Researcher: What is the target, and where does the binder sit?

Modeller: It is a DUF7673 domain-containing protein, possibly just one domain of it. The binder, a nanobody, faces helices and adjoining loops. All structures and binding changes here are computed predictions, not observations.

Researcher: The target sequence is: MPEDQLKNTLDELFQYQTERPAIRKAGIDALVRLVPVALRDTGQSGVVARFLLGLYNGPAHPFDLTELRRLDVGLFDDFIAVLRLDNTPEQEVHTYLPNGDAIWQELRGNWA

The starting nanobody, numbered sequentially rather than by an antibody scheme, is: EVQLVESGGGLVQAGGSLRLSCVASGITIDDDMMAWYRQPPGNERDWVATIIDEFTFYADSVKGRFTVSRDNAKNTLYLQMNSLEPEDTATYYCWDDDDEIWGQGTLVTVSS

This is the structural model for those sequences.
């Protein structure tokens, strides 16, 4: 095994392990902020709900990327934080929250 | 330092009521996701109720009997437990999503 290839692989693994706790915390914090937005009936609730449902079941809930243009900056940053968390999924998105099944069931009922 | 301190547990007869309190210090709870869990003797912790912003969720076994609420002025989370049953006997724990903090628990014993 070439030493350069091994070193690059080890550096990537170390960086992933170093960054993952912060990515997880930021993503979960963003989920906690996004859930009440999706449960309300405001101008951005539908965009947020479709995003959360899409992460749960993409084939059933396709997400139109142009909807990202309608988000204020705080919600956009929260979407990005969740995407970083879910990009290398360690568990299903709804399982990060204590009653995630109930939350996503309500989202499906409201936006199915 | 961030702390959650539960109180209000005790011995109560079946059909009775109790109100549990969880006083937070070191954090402001009014924008957090918070939950009550309970651990029956010899069993795992079970989810009981969640509050996030104005939304509340309940386990099926407690719906209609328990009410979760919070008082922002007192930085306190409450669990009003009505129509208590012997199966509600457990140590009740308060949880906050910020740093996944747990309280020490308060014991509720429901006698038949």
């Amino acid at each position: 095994m070439p030493e350069d290839q091994l070193k690059n692989t080890l550096d990537e693994l170390f960086q992933y392990q170093t960054e993952r706790p912060a990515i997880r915390k930021a993503g979960i914090d963003a989920l906690v902020r996004l859930v009440p937005v999706a449960l309300r009936d405001t101008g951005q609730s539908g965009v947020v709900a479709r995003f959360l449902l899409g992460l749960y079941n993409g084939p059933a809930h396709p997400f139109d990327l142009t909807e990202l243009r309608r988000l204020d900056v705080g919600l956009f940053d929260d979407f990005i934080a969740v995407l970083r968390l879910d990009n290398t999924p360690e568990q299903e998105v709804h399982t990060y929250l204590p009653n995630g099944d109930a939350i996503w069931q309500e989202l499906r009922g409201n936006w199915a | 330092e961030v702390q959650l301190v539960e109180s209000g547990g005790g011995l109560v007869q079946a059909g009775g009521s109790l109100r549990l309190s969880c006083v937070a210090s070191g954090i402001t709870i009014d924008d957090d996701m918070m939950a009550w869990y309970r651990q029956p003797p010899g069993n795992e912790r079970d989810w009981v109720a969640t509050i996030i912003d104005e939304f509340t969720f309940y386990a099926d076994s407690v719906k209609g009997r328990f009410t979760v609420s919070r008082d922002n002025a007192k930085n306190t989370l409450y669990l009003q437990m009505n129509s208590l049953e012997p199966e509600d006997t457990a140590t009740y724990y308060c949880w906050d999503d910020d740093d996944e903090i747990w309280g020490q628990g308060t014991l509720v014993t429901v006698s038949s």

The parent is always the best design so far. Explain whether Y to Q at position 58 with D to Q at position 97 gains or loses affinity.

Modeller: It gains predicted affinity and becomes the parent. In CDR3, D97 sits near the target's like-charged D29; neutral Q97 probably relieves that repulsion, and grazes target I28, V32, Y96 and P98. Binder D98 loses its salt bridge to target K25. Position 58 makes no steady contact either way, but its share cannot be separated.

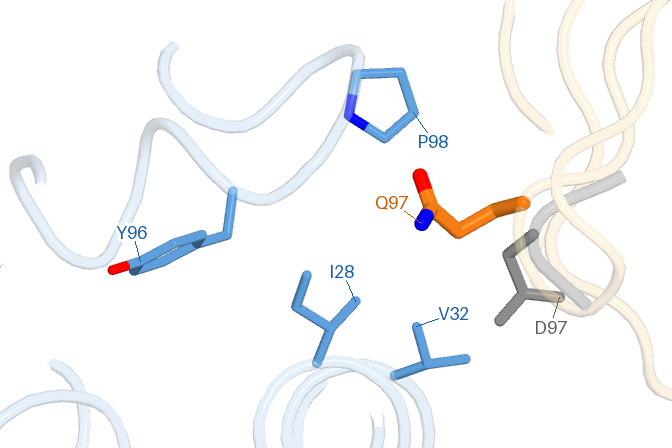
D to Q at position 97 by target I28, V32, Y96 and P98, with the old side chain gray, the new orange and the target blue. The close-ups each come from a single predicted structure, whose polar contacts are dashed; a bond that most other predictions lack is treated as absent in the text.

Researcher: Could D to Y at position 53 with F to W at position 55 tighten the hold?

Modeller: No, the predicted hold is far looser, with no reliable pose. In the parent's CDR2, D53 forms a salt bridge with target R40, and F55 rests against target P36, L39 and R40. Lost charge and added bulk may both hurt.

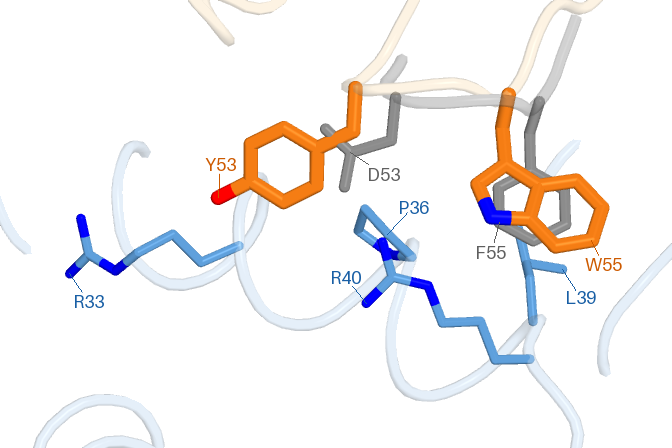
D to Y at position 53 and F to W at position 55, by target P36, L39 and R40.

Researcher: Would M to Y at position 33 with F to I at position 57 leave binding unaffected?

Modeller: No, predicted binding drops sharply and the placement becomes uncertain. CDR1's flexible M33 fits against target V32, L97 and P98, while CDR2's F57 covers target L39, A102, I103 and E106. Neither replacement preserves the original shape.

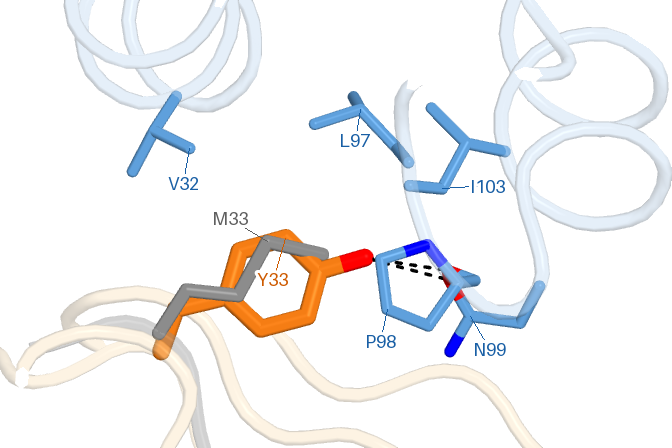
M to Y at position 33, by target V32, L97 and P98.

Researcher: Does Q to L at position 97 with E to D at position 100 make a weaker or stronger partner?

Modeller: Weaker, the model suggests. The new leucine packs against target P98, but shorter D100 loses E100's light touch on target K25. The added hydrophobic contact apparently doesn't compensate.

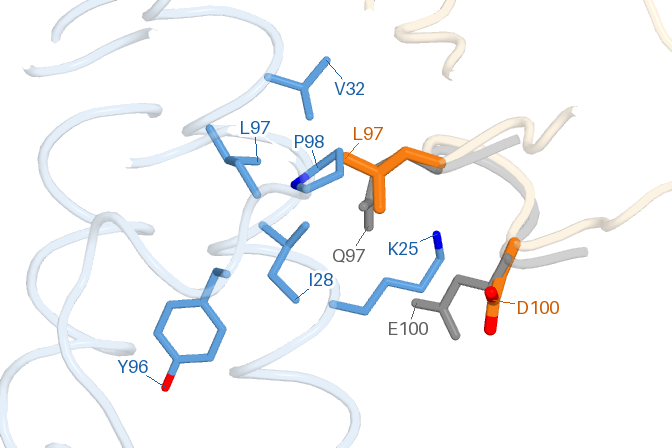
Q to L at position 97 and E to D at position 100, by target K25, V32 and P98.

Researcher: True or false: with E to M at position 54 and F to H at position 55, it binds less well than the parent.

Modeller: True, far less well in prediction, with no dependable pose. Methionine cannot replace E54's salt bridge to target R40, and polar histidine probably suits target P36 and L39 less than phenylalanine does.

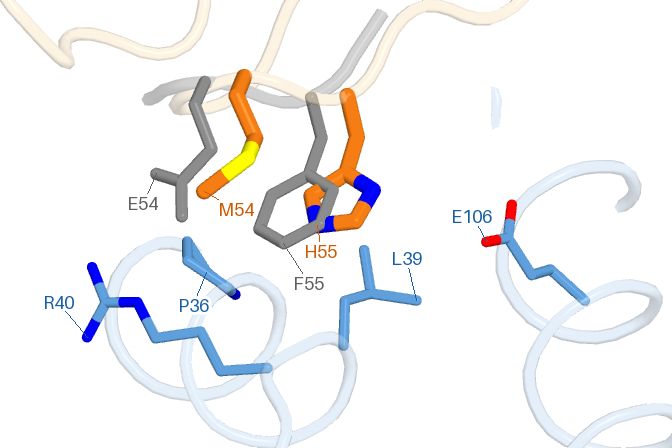
E to M at position 54 and F to H at position 55, by target P36, L39 and R40.

Researcher: Does F to L at position 55 with D to G at position 98 gain or lose affinity?

Modeller: It loses predicted affinity. L55 keeps target P36 and L39 but misses R40, suggesting the ring's reach matters. Glycine retains D98's backbone hydrogen bond to target K25.

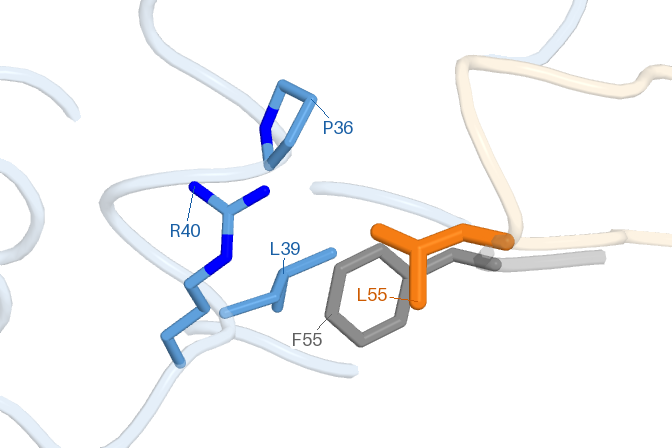
F to L at position 55, by target P36, L39 and R40.

Researcher: Could E to D at position 54 with Q to N at position 97 give a tighter hold?

Modeller: No, a much looser one is predicted. Both side chains shorten by one carbon. D54 still pairs with target R40, while N97 grazes only target V32. These modest contact differences don't explain so large a drop.

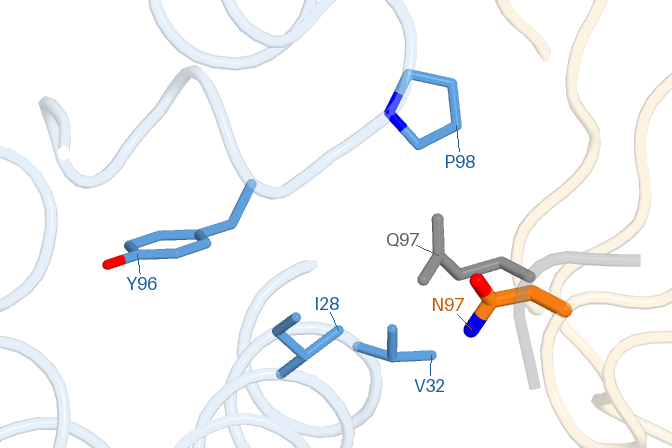
Q to N at position 97, by target I28, V32, Y96 and P98.

Researcher: Is binding unaffected by D to S at position 32 with D to Y at position 98?

Modeller: No, predicted binding rises, making this the parent. Y98 keeps the backbone bond to target K25 and leans against target D29. Binder Q97 now hydrogen-bonds to D29 and packs against target V32. Binder position 32 makes no steady contact before or after, though shedding two acids may help near D29.

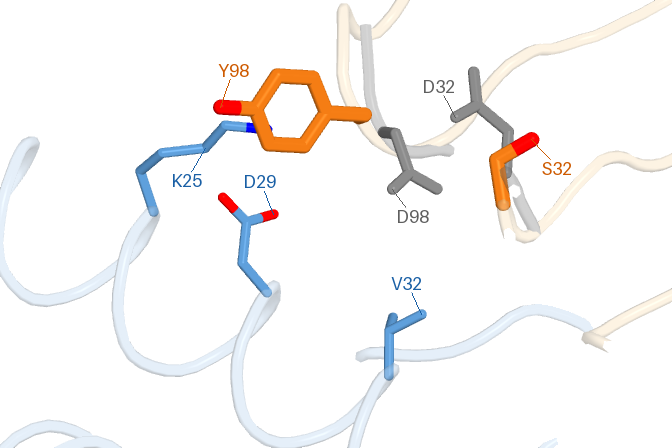
D to S at position 32 and D to Y at position 98, by target K25, D29 and V32.

Researcher: Is the variant with F to L at position 55 and Q to L at position 97 weaker or stronger?

Modeller: Much weaker, by prediction. L55 again misses target R40. The leucine at 97 meets target I28, but gives up glutamine's hydrogen bond to D29 and its packing against V32.

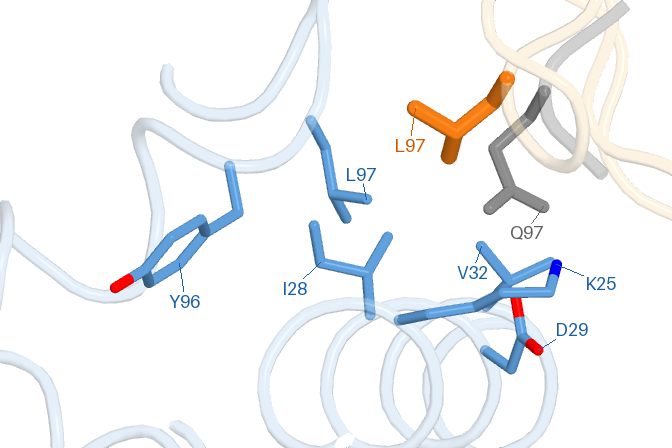
Q to L at position 97, by target I28, D29 and V32.

Researcher: True or false: M to I at position 33 with F to Y at position 57 binds less well.

Modeller: True, predicted binding is far poorer, with no trustworthy pose. Branched isoleucine may fit target V32, L97 and P98 badly, or tyrosine's hydroxyl may be unwelcome by target L39, A102 and I103.

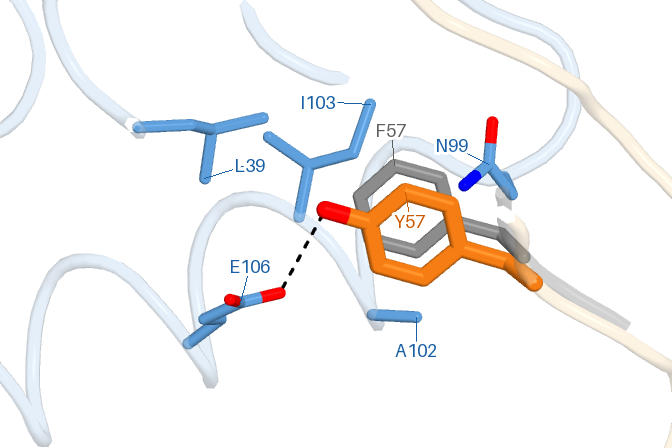
F to Y at position 57, by target L39, A102 and I103.

Researcher: Does affinity rise or fall with D to L at position 53 and Y to N at position 98?

Modeller: Predicted affinity falls. L53 still touches target P36 but has no charge for R40. N98 keeps the backbone bond to target K25 but loses tyrosine's contact with D29.

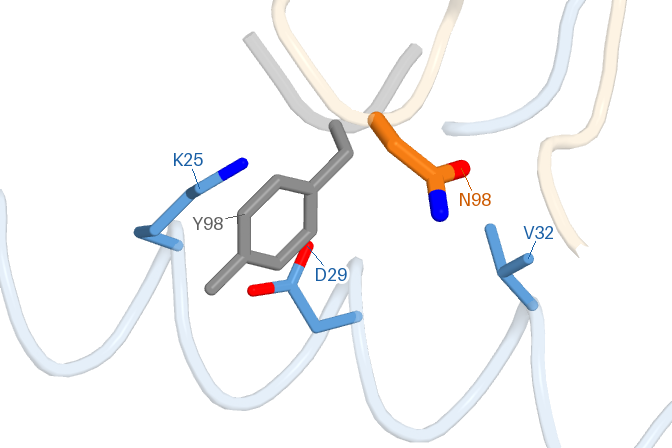
Y to N at position 98, by target K25, D29 and V32.

Researcher: Could E to G at position 54 with D to S at position 99 tighten the hold?

Modeller: No, the modelled hold loosens. Glycine gives up the salt bridge to target R40, probably the main cost, since binder D99 only brushes target K25 before serine loses that contact.

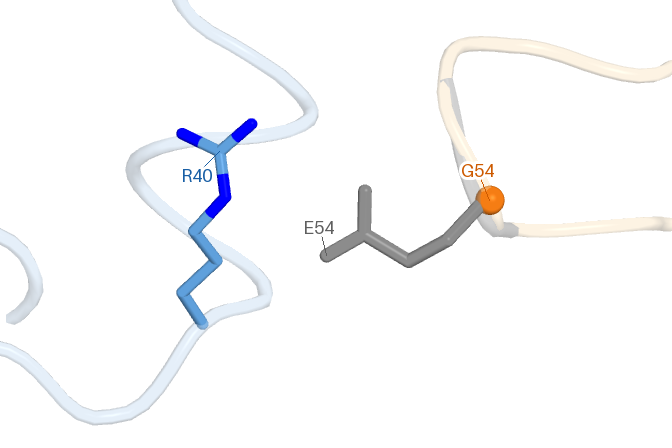
E to G at position 54, by target R40.

Researcher: Would F to L at position 57 with D to E at position 99 leave binding unaffected?

Modeller: No, predicted binding drops steeply. L57 retains target A102 and I103 but loses L39, while E99 brushes target K25 just as D99 does. That points to the missing ring.

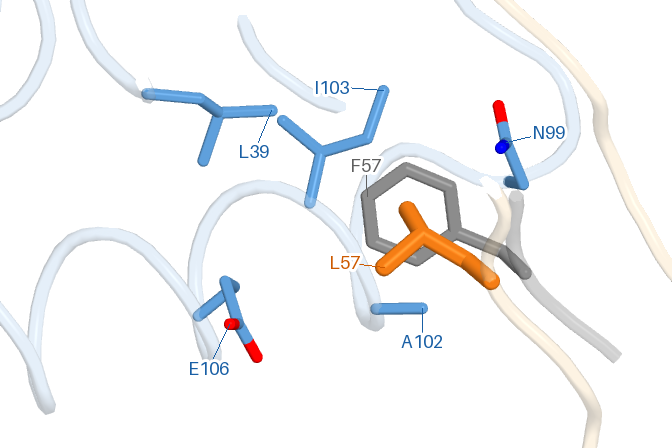
F to L at position 57, by target L39, A102 and I103.

Researcher: Does F to W at position 55 with Q to P at position 97 make a weaker or stronger partner?

Modeller: Far weaker in the model, which finds no convincing pose. Tryptophan may be too large for F55's place on target P36, L39 and R40. Proline cannot reproduce glutamine's bond to target D29 and may distort CDR3.

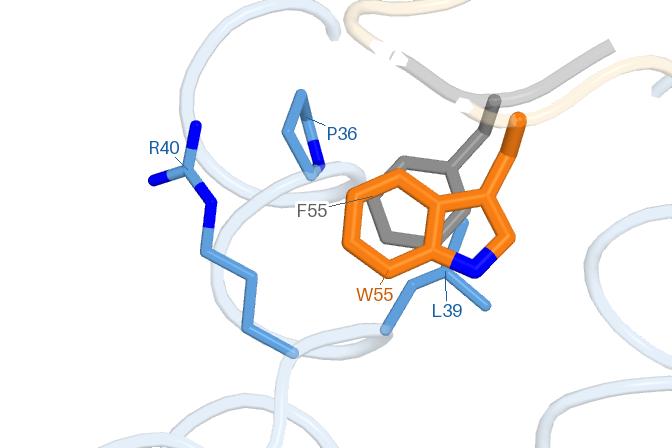
F to W at position 55, by target P36, L39 and R40.

Researcher: True or false: D to P at position 53 with F to I at position 55 weakens binding.

Modeller: True, and greatly, in prediction. Both positions lose target R40: P53 only skims target V32, and I55 skims P36 and L39. Binder Y98 also loses its bond to target K25, suggesting a wider disturbance.

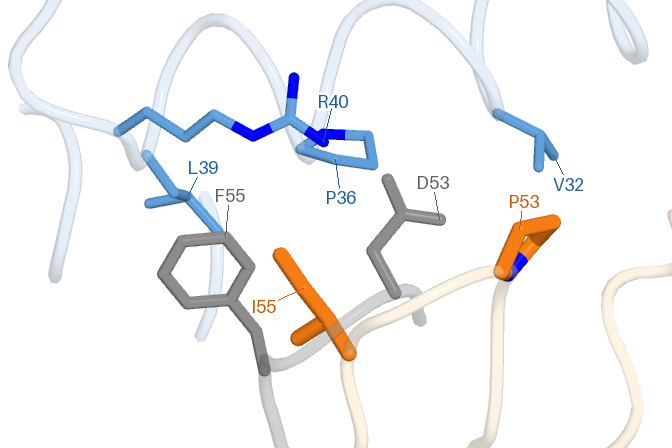
D to P at position 53 and F to I at position 55, by target V32, P36, L39 and R40.

Researcher: Does E to G at position 54 with Y to P at position 98 gain or lose affinity?

Modeller: It loses predicted affinity. Glycine again forfeits the salt bridge to target R40. Proline preserves the backbone bond to target K25, but not the packing against D29.

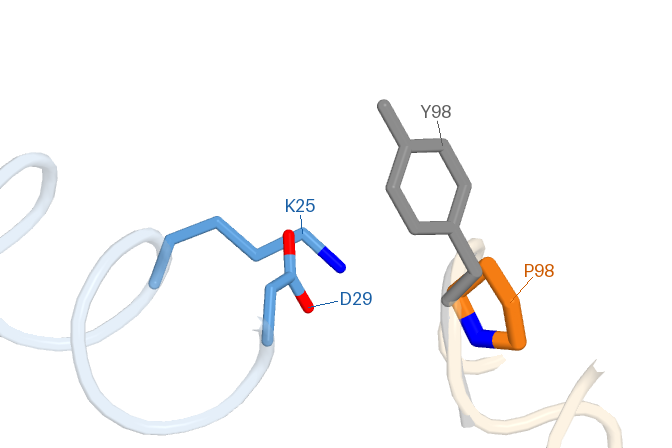
Y to P at position 98, by target K25 and D29.

Researcher: Could F to L at both positions 55 and 57 give a tighter hold?

Modeller: No, the predicted hold is far looser and the pose unresolved. Both rings contact target L39 in the parent, and two smaller leucines probably leave that patch poorly covered.

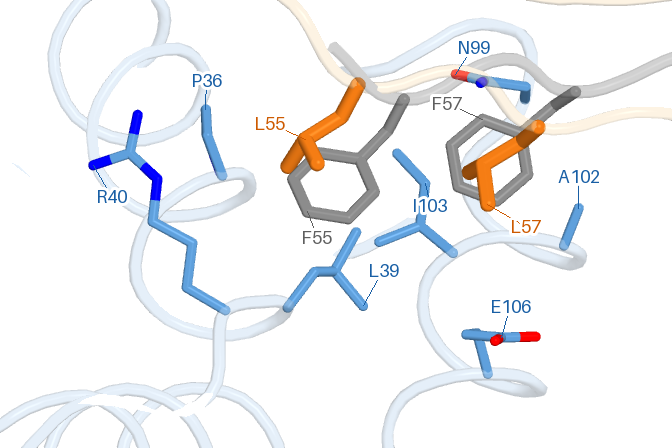
F to L at positions 55 and 57, by target P36, L39, R40 and I103.

Researcher: Is binding unaffected by T to V at position 50 with Y to R at position 98?

Modeller: No, predicted binding rises, and both changes stay. In CDR2, T50 only grazes target P98, whereas V50 packs against target N99, and binder W47 gains a hydrogen bond to P98's backbone. R98 keeps the backbone bond to target K25, and Q97 adds another. Arginine's charge may suit nearby target D29, though no salt bridge appears. Neither change can take sole credit.

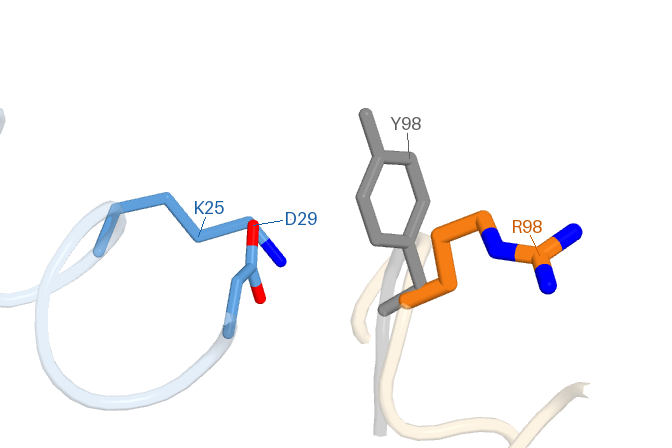
Y to R at position 98, by target K25 and D29.

Researcher: Which design is best overall?

Modeller: That one, carrying S32, V50, Q58, Q97 and R98. It is predicted to bind far better than the start, with a confidently modelled interface.

Its sequence is: EVQLVESGGGLVQAGGSLRLSCVASGITIDDSMMAWYRQPPGNERDWVAVIIDEFTFQADSVKGRFTVSRDNAKNTLYLQMNSLEPEDTATYYCWDQRDEIWGQGTLVTVSS

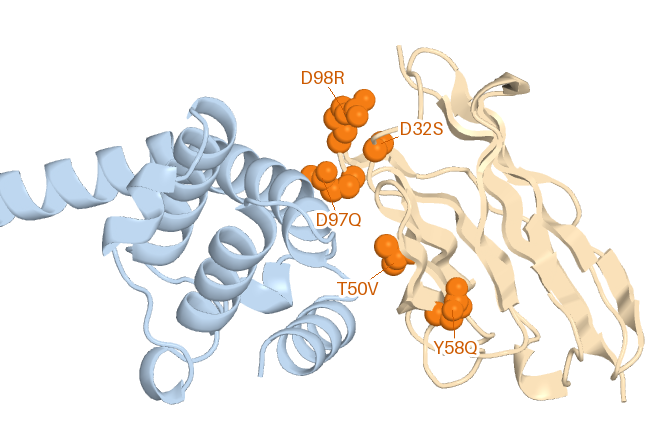
The final complex, with the target pale blue, the binder pale orange and side chains that differ from the start as orange spheres.

Researcher: What does this target want from a binder?

Modeller: The predictions favor a closely fitted hydrophobic core: binder M33 against target V32, L97 and P98, I52 against V32, V35 and P36, and phenylalanines at 55 and 57 around L39. Binder W47, V50 and W95 cover the target's loop at P98 and N99.

At the edges, they favor binder D53 and E54 pairing with target R40, E100 pairing with K25, and a neutral glutamine at 97 bonding to D29. Position 98 bonds through its backbone, with tyrosine or arginine in the improved designs.

Although the changes come in pairs, the predictions argue against replacing either phenylalanine or M33, removing the acids beside target R40, or placing an acid next to target D29.